The target is tRNA (guanine(46)-N(7))-methyltransferase from a Candidatus Bathyarchaeota archaeon, possibly a single domain of it.

Target sequence: MAYGYSRNSTSSSSSICPWVPTSNELIDSIAKIAMLKSNDVLYDLGCGDGRVIIELAKKYHVKCVGIEIRKDLADDALKSIERNGLKNLVRIIHGDMFRIPISEATVVYMYLLTSVNERLKPKLELELKPYTRIVTLDFKIPGWKYVSSLSNGRMWQSTLYLYIRGISDKPPEH

Starting minibinder: QKKLKKKLEKLKKAIKALKRKFKKSGSKSKELKSNIADVEDLFKILKKHLKKGPGKVSEKLFKEVLKLVKEAKKKIAKEQ

A model of the two together, with the target as the first chain:
């Protein structure tokens, strides 16, 4: 059975974008905690309509790949990439993030439910190179130890967590 | 809207009660533990949607969280 998760939504395709404030602060915070550089390749697992990767590519000139299982959201992302002239920096893969290879990534961004983050652990451990940076919004990867966090200080506090493949996924002493 | 904030507080209390029920049950069910974690995550997302006021997405998400709370309660009861 496919894992059909919609980021931050259980329903409508067209109304997902307005719920997450398009905040320069969030985009800048992601770039900061990930130590994002223009030669990185960032994968957004469950990218929705692509708002995060489009804004990152616009501001930081970084290559981004979004994976999204909902065709309507993936199509919206493609239209937005075209309108912004970002086809050289941003790609969208319509597919199941559990099946799509991610070994190219130097940075991974995830805004997924905790249960989904837990299910992704074997894939992250198997496919990502040591020292790949993994950034989660709000929801931790159970059993992994984040190496830093960054909170935006808003009323509905948002927290980014940084994990480092090869460090965060190692148990302390066995 | 203030009415939706009141509903949010009632839902918050229901989630706290669900967590107490699960702890008291002594259940080791991984499925129940995962479902309760999802309820908590979705409630956090719902709170963020309320920053923009009530809307179609917020109302639908509220109903979904409430449904998941009820389903988890039923599963705990059946296991006990």
């Amino acid at each position: 059975m496919a894992y059909g998760y919609s980021r931050n939504s259980t329903s409508s395709s067209s109304s997902i974008c307005p719920w997450v404030p398009t905040s320069n602060e969030l985009i800048d915070s992601i770039a900061k905690i990930a130590m994002l550089k223009s030669n990185d390749v960032l994968y957004d697992l469950g990218c929705g309509d692509g708002r995060v990767i489009i804004e990152l590519a616009k501001k930081y000139h970084v290559k981004c790949v979004g994976i999204e299982i909902r065709k309507d959201l993936a199509d919206d992302a493609l239209k937005s990439i075209e309108r912004n002239g970002l086809k050289n920096l941003v790609r969208i893969i319509h597919g199941d993030m559990f099946r799509i290879p991610i070994s190219e990534a130097t940075v991974v961004y995830m805004y997924l439910l905790t249960s989904v983050n837990e299910r992704l652990k074997p894939k992250l451990e198997l496919e990502l190179k040591p020292y790949t940076r993994i950034v989660t919004l709000d929801f931790k990867i159970p059993g992994w130890k984040y190496v830093s966090s960054l909170s935006n200080g808003r009323m509905w506090q948002s927290t980014l967590y940084l994990y480092i493949r090869g460090i965060s996924d190692k148990p302390p002493e066995h | 809207q203030k009415k939706l904030k009141k509903k949010l507080e009632k839902l918050k209390k229901a989630i706290k009660a669900l967590k107490r029920k699960f702890k008291k049950s002594g259940s080791k069910s991984k499925e129940l533990k995962s479902n309760i974690a999802d309820v908590e995550d979705l409630f956090k997302i719902l709170k963020k949607h309320l920053k923009k006021g009530p809307g179609k997405v917020s109302e639908k998400l509220f109903k979904e969280v409430l449904k998941l709370v009820k389903e988890a309660k039923k599963k705990i009861a059946k296991e006990q």

All structures and outcomes described here are computed predictions, and none was measured experimentally.

The first mutant combines K44E and K60R. Lys44, on the binder's second helix, rests against the target's Asp138 and Phe139, while Lys60, on the third, makes no lasting contact. Predicted affinity turns out lower than that of the starting design, which is kept. Glu44 only grazes Phe139, and Arg60 stays clear of the target. A carboxylate may be repelled by Asp138, although the two mutations are not tested separately.

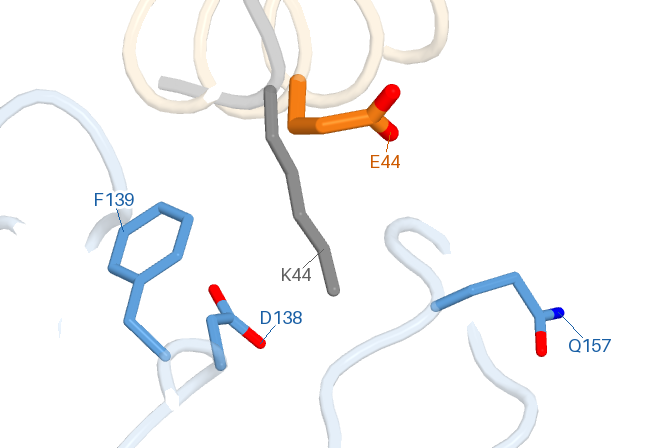
K44E beside the target's Asp138, Phe139 and Gln157, with the old side chain gray, the new one orange and target residues blue. Throughout, dashed lines are the polar contacts of just the one model drawn; a bond that most other predictions lack is treated as absent in the text.

The next mutant carries D41V, L42Y, K52T and E64Q. The binder's Asp41 hydrogen-bonds to the side chain and backbone of the target's Thr114 and lies against Leu113 and Phe139. Leu42 also meets Leu113, Lys52 brushes the target's Trp19, and Glu64 has no partner. This variant is predicted to perform far worse than the starting design and cannot be placed reliably. Valine's side chain cannot make the aspartate's hydrogen bonds, but any of the mutations could contribute.

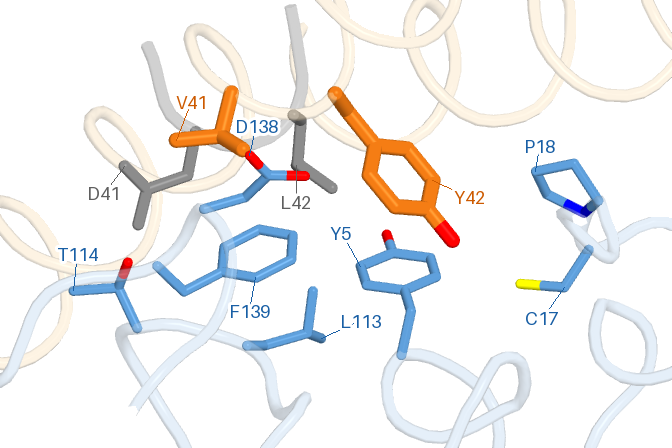
L42Y and D41V with the target's Tyr5, Cys17, Pro18, Leu113, Thr114, Asp138 and Phe139.

L42I and K47Y alter the second helix, where Leu42 touches the target's Leu113 and Lys47 is unengaged. The computed verdict is neutral for binding, and neither is retained. Ile42 preserves the Leu113 contact, as suits a similar aliphatic residue, and Tyr47 reaches the target's Trp156 without evident net benefit.

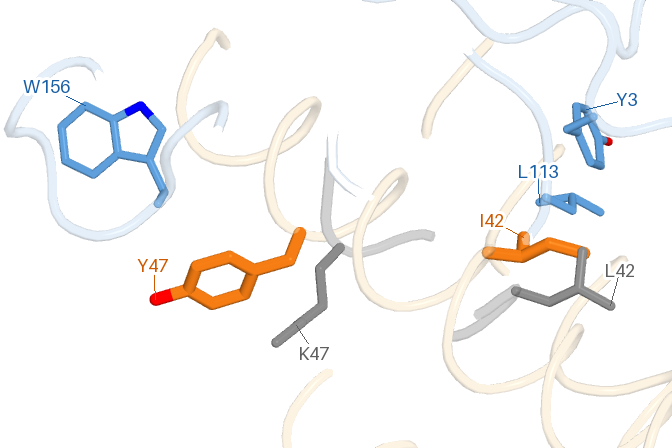
L42I and K47Y with the target's Tyr3, Leu113 and Trp156.

K44F places an aromatic ring where lysine meets the target's Asp138 and Phe139. The mutation is predicted to benefit binding, and the mutant becomes the best design so far. Phe44 keeps the same partners in a shifted pose. Its broad, rigid face probably fits against Phe139 better than a flexible lysine does.

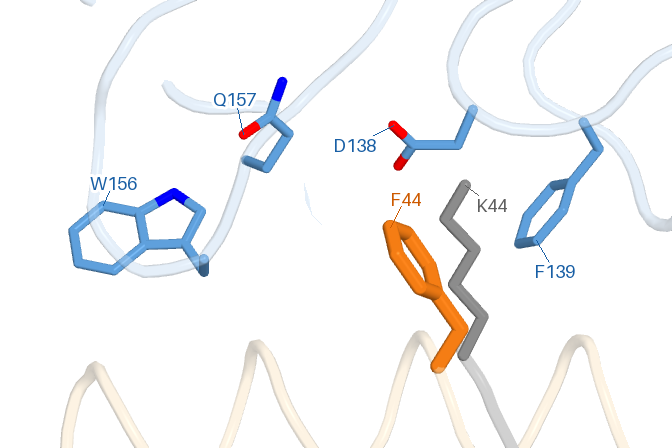
K44F with the target's Asp138, Phe139, Trp156 and Gln157.

E31K, D41T, K60L and E64Q follow together. Glu31 lightly touches the target's Arg7, Asp41 bonds to the target's Thr114, and Lys60 and Glu64 make no stable contact. The model flags a large possible loss of affinity, and the set is discarded. No dependable pose emerges. Threonine may be a poor substitute for the carboxylate, and Lys31 may repel Arg7, but these explanations cannot be separated.

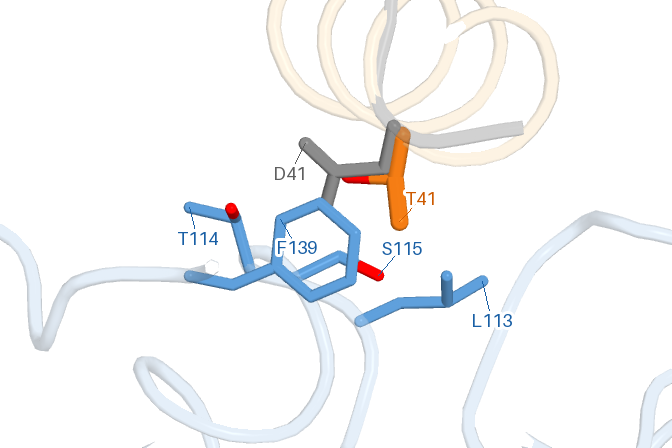
D41T, laid onto the earlier design's pose, with the target's Leu113, Thr114, Ser115 and Phe139.

D38E and L42S change two neighbours of the target's Leu113. The binder's Asp38 also hydrogen-bonds to the target's Ser115, and Leu42 now reaches the target's Ile16 as well. In the prediction, the pair greatly underperforms the best design so far. Glu38 still touches Leu113 but loses the hydrogen bond, while Ser42 merely skims the target's Tyr3 and Leu113. The longer acid may overshoot its partner, and serine offers little nonpolar surface.

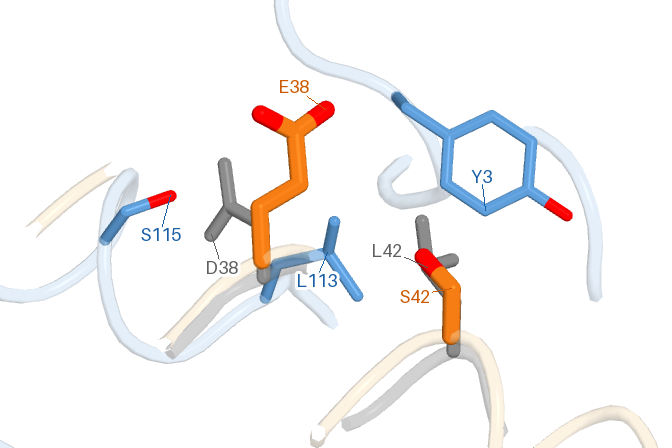
D38E and L42S, with the old binder laid onto the new pose, beside the target's Tyr3, Leu113 and Ser115.

F44N exchanges the ring lying against the target's Asp138 and Phe139 for a small amide. Modelled affinity turns out much lower, so Phe44 stays. Asn44 holds no lasting contact, and the binder's Lys48 trades its hydrogen bond with the target's Ser158 for one with the backbone of Gln157. Asparagine is probably too short and polar to cover this site.

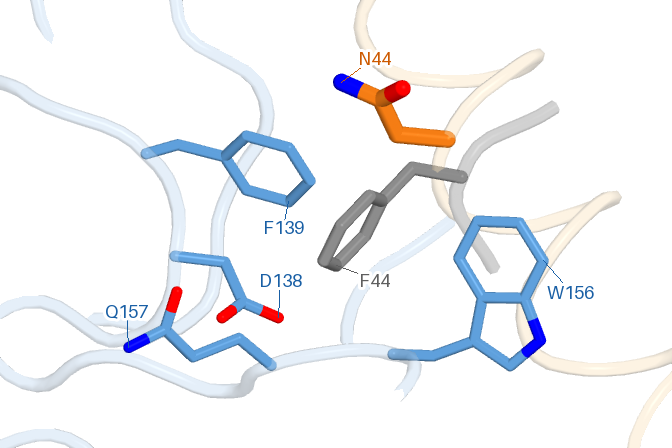
F44N with the target's Asp138, Phe139, Trp156 and Gln157.

K33R and H49Q both lie on the second helix. Lys33 has no partner, and His49 by now only brushes the target's Trp19. This variant is predicted to perform better than the best design so far and replaces it. The pose shifts, Arg33 grazes the target's Glu118, and Gln49 makes no stable contact. Attraction between arginine and glutamate may help, but such sparse contacts do not explain the gain.

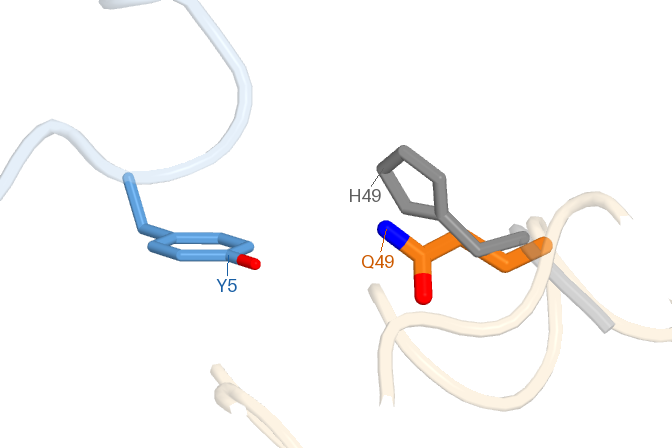
H49Q, with the old binder laid onto the new pose, near the target's Tyr5.

I45L and K56W change an isoleucine that rests on the target's Phe139 and a loop lysine that stays off the target. The computed verdict is destabilizing for binding, and both are dropped. Leu45 still meets Phe139, and Trp56 finds no partner. Isoleucine's branching may fit better, but the contacts leave the cause open.

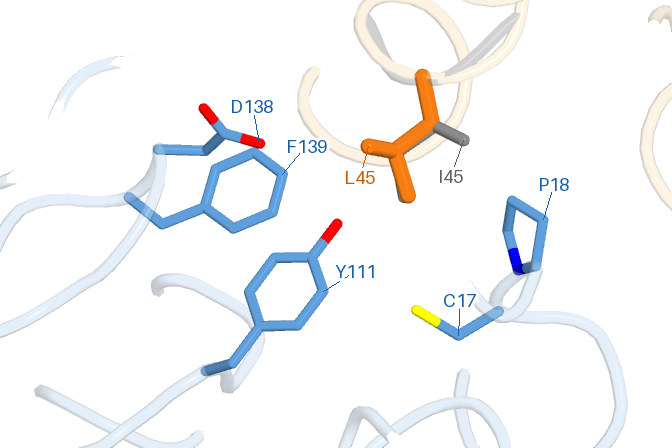
I45L, with the old binder laid onto the new pose, among the target's Cys17, Pro18, Tyr111, Asp138 and Phe139.

N35E adds a charge at a second-helix position with no regular target contact. It is expected to be roughly neutral for binding and is not kept. Glu35 is likewise unengaged, which probably explains the tolerance.

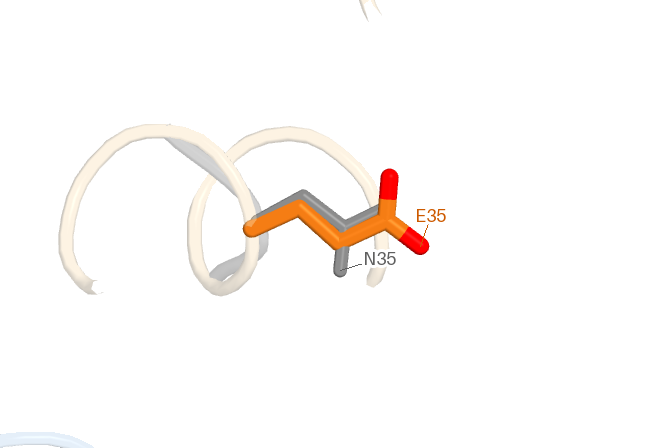
N35E, with the old binder laid onto the new pose and no target residue near enough to draw.

L32I, S34D, K51A and K52M span the second helix. Leu32 has no target partner, Ser34 grazes the target's Ser115, and both lysines lie against the target's Trp156. The model flags a possible affinity gain, and all four are carried forward. Ala51 and Met52 keep the Trp156 contact, and Met52 adds the target's Pro21. Asp34 settles against Ser115 despite the like charge of the target's nearby Glu118, while Ile32 remains unengaged.

As the pose shifts, the binder's Lys48 meets the target's Val20, Ser58 meets Trp19, and Glu64 forms a salt bridge with Arg7. Nonpolar side chains plausibly suit the tryptophan and proline surface better than lysines, though no single mutation can be credited.

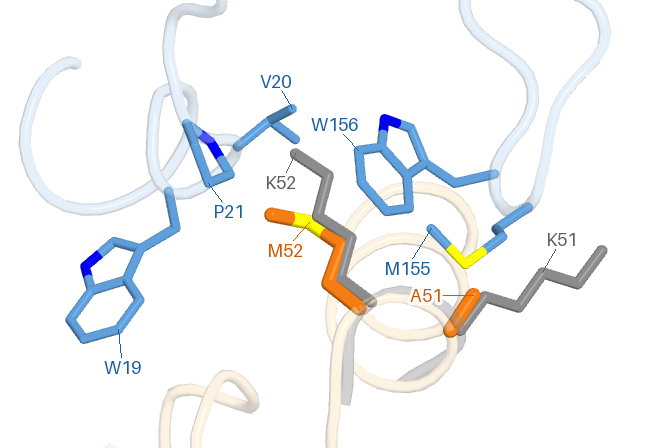
K52M and K51A, with the old binder laid onto the new pose, beside the target's Trp19, Val20, Pro21, Met155 and Trp156.

E64Y replaces the third-helix glutamate that pairs with the target's Arg7. The mutant approximately matches the best design so far in the prediction, and Glu64 is kept. Tyr64 makes no lasting contact, so the salt bridge appears to contribute little.

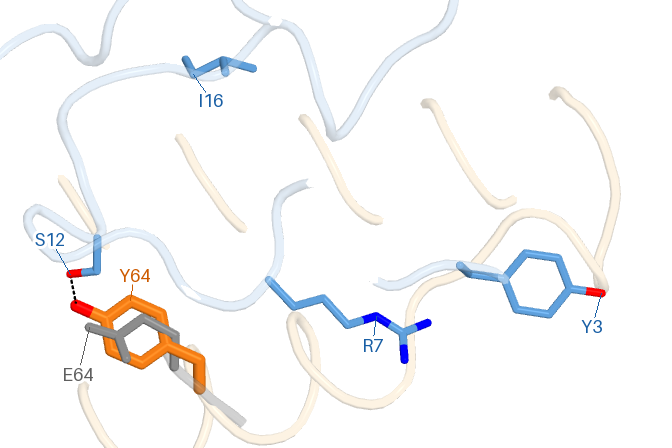
E64Y with the target's Tyr3, Arg7, Ser12 and Ile16.

I15V shortens a first-helix residue with no target partner. Predicted affinity turns out essentially unchanged, and the mutation is set aside. Val15 also stays off the target. The binder's Glu64 loses its bridge to the target's Arg7, again suggesting that this pairing is dispensable.

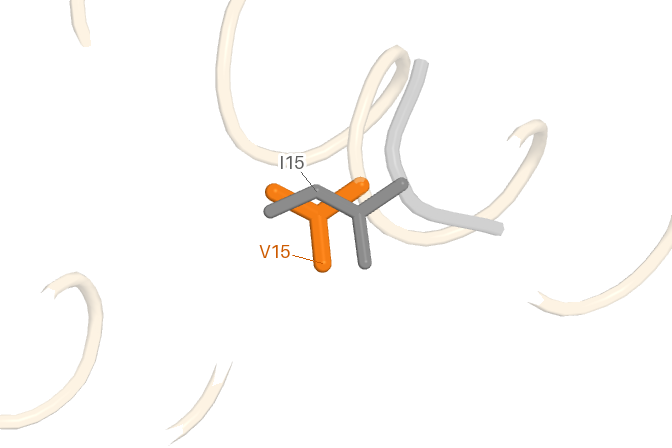
I15V, with no target residue near enough to draw.

D41E, F44K, K56Y and L68M are made together. Asp41 bonds to the target's Thr114, Phe44 covers Asp138 and Phe139, Lys56 is free, and Leu68 brushes the target's Tyr3. This variant is predicted to perform far worse than the best design so far. Glu41 keeps the Thr114 hydrogen bonds but leaves Leu113, and the other new residues hold no contact. The binder also loses its contacts with the target's Ser115, Val20 and Trp19. Removing the ring at 44 probably contributes, given the earlier single mutants, and the longer acid may displace the helix.

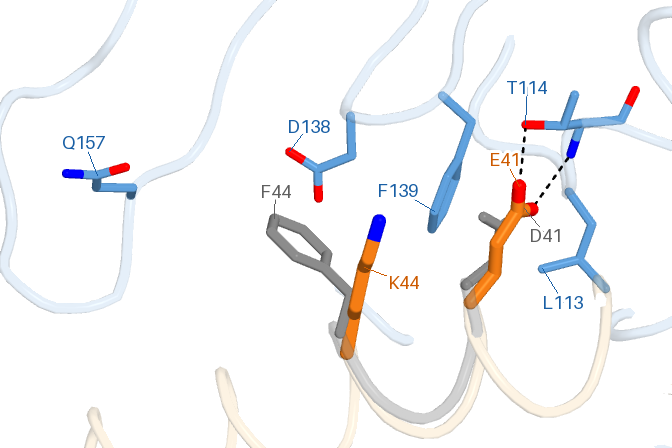
D41E and F44K with the target's Leu113, Thr114, Asp138, Phe139 and Gln157.

L46A, at a second-helix position without target contact, is paired with E64Y, at the salt bridge to the target's Arg7. The computed verdict is destabilizing for binding, and the pair is rejected. Ala46 has no partner, Tyr64 skims the target's Ser14, and the binder's Ser58 leaves Trp19. Since E64Y alone is about neutral, L46A is the likelier cause, perhaps through looser packing within the binder.

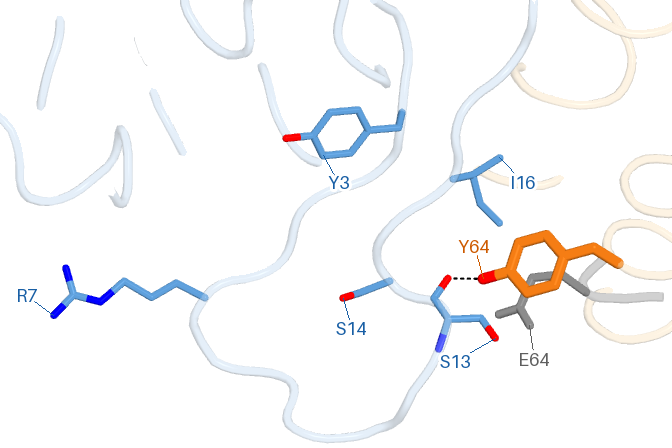
E64Y with the target's Tyr3, Arg7, Ser13, Ser14 and Ile16.

F22Y, L50F and S58A accompany E64Y in another mutant. Phe22 and Leu50 stay off the target, while Ser58 touches the target's Trp19 and Glu64 its Arg7. The set is expected to be strongly detrimental to binding and is dropped. Tyr22, Phe50 and Ala58 have no partners, and Tyr64 meets the target's Ile16. The binder's Asp34, Asn35 and Asp38 engage Arg7, while Asp34 leaves the target's Ser115 and Lys48 leaves Val20. The bulkier residues may disturb the helical bundle, and the new contacts evidently do not compensate.

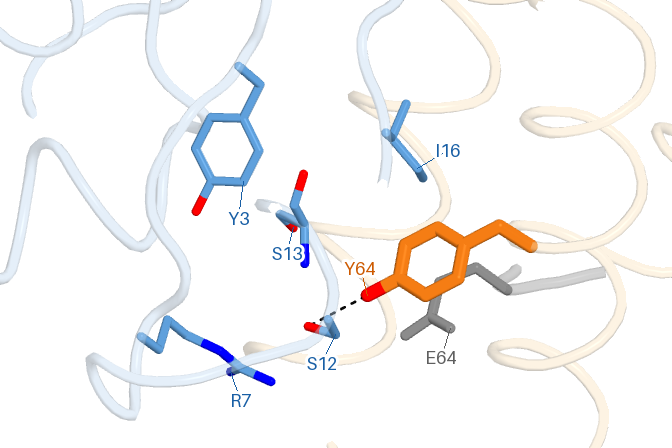
E64Y with the target's Tyr3, Arg7, Ser12, Ser13 and Ile16.

D38I and D41I replace the aspartates that hydrogen-bond to the target's Ser115 and Thr114. The model flags a large possible affinity loss, and neither is kept. The binder adopts a different pose, with Ile38 against the target's Tyr131 and Ile41 against Met35 and Arg133. This suggests that the aspartates together help fix its position.

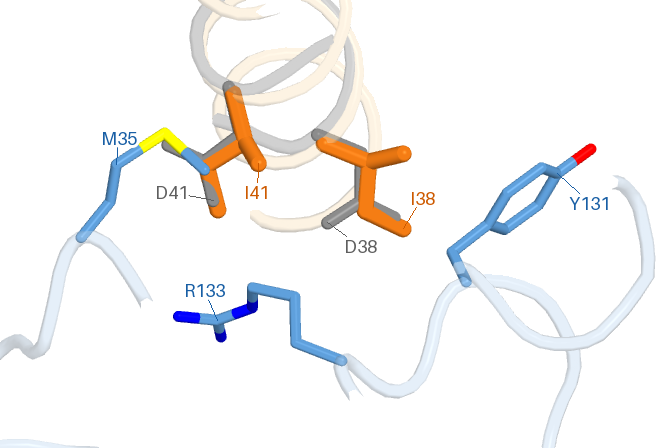
D41I and D38I, with the old binder laid onto the new pose, beside the target's Met35, Tyr131 and Arg133.

D38K and L68F alter the aspartate touching the target's Leu113 and Ser115 and the leucine grazing its Tyr3. In the prediction, the pair falls far short of the best design so far. Lys38 only brushes Leu113, and Phe68 has no partner. The binder's Asp34 also leaves Ser115, and Glu64 leaves the target's Arg7. Lysine cannot accept the hydrogen bond from Ser115, a plausible cause, though L68F may share responsibility.

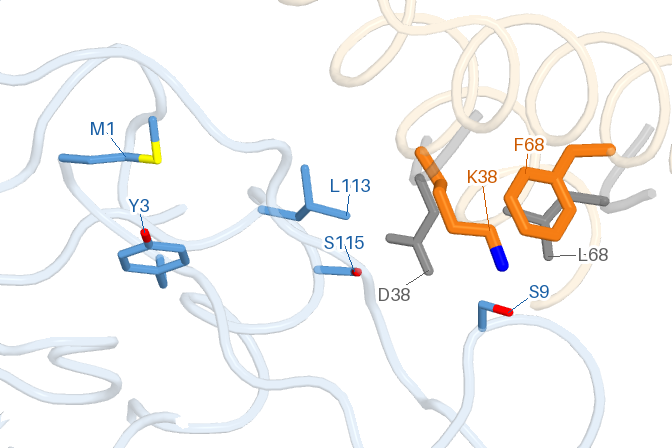
D38K and L68F with the target's Met1, Tyr3, Ser9, Leu113 and Ser115.

The best design overall carries L32I, K33R, S34D, K44F, H49Q, K51A and K52M. It is predicted to bind far better than the starting design, with a confidently modelled interface.

Final sequence: QKKLKKKLEKLKKAIKALKRKFKKSGSKSKEIRDNIADVEDLFFILKKQLAMGPGKVSEKLFKEVLKLVKEAKKKIAKEQ

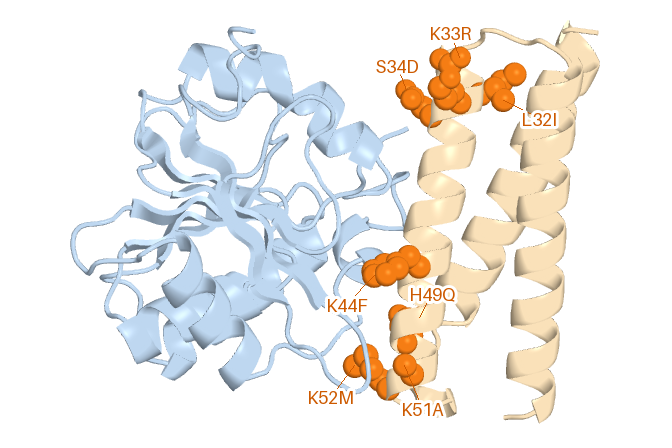
The final complex, with the target pale blue, the binder pale orange and side chains that differ from the start as orange spheres.

The predictions favor a binder whose second helix carries the interface. Aspartates at 38 and 41 hydrogen-bond to the target's Ser115 and Thr114, and every mutant replacing either fares far worse, although always with another mutation present. Leucine or isoleucine at 42 suits the target's Leu113, and phenylalanine at 44, the best-isolated preference, joins Ile45 against the target's Phe139. The binder's Lys48, never varied, pairs with the target's Asp138 and Ser158, while nonpolar residues at 51 and 52 appear to suit its Trp156 and Pro21.

The predictions disfavor small polar or acidic residues at 44 and, less certainly, shrinking Leu46 or enlarging Phe22 and Leu50. They are largely indifferent to the mutations tried at 15 and 35 and to the salt bridge at 64.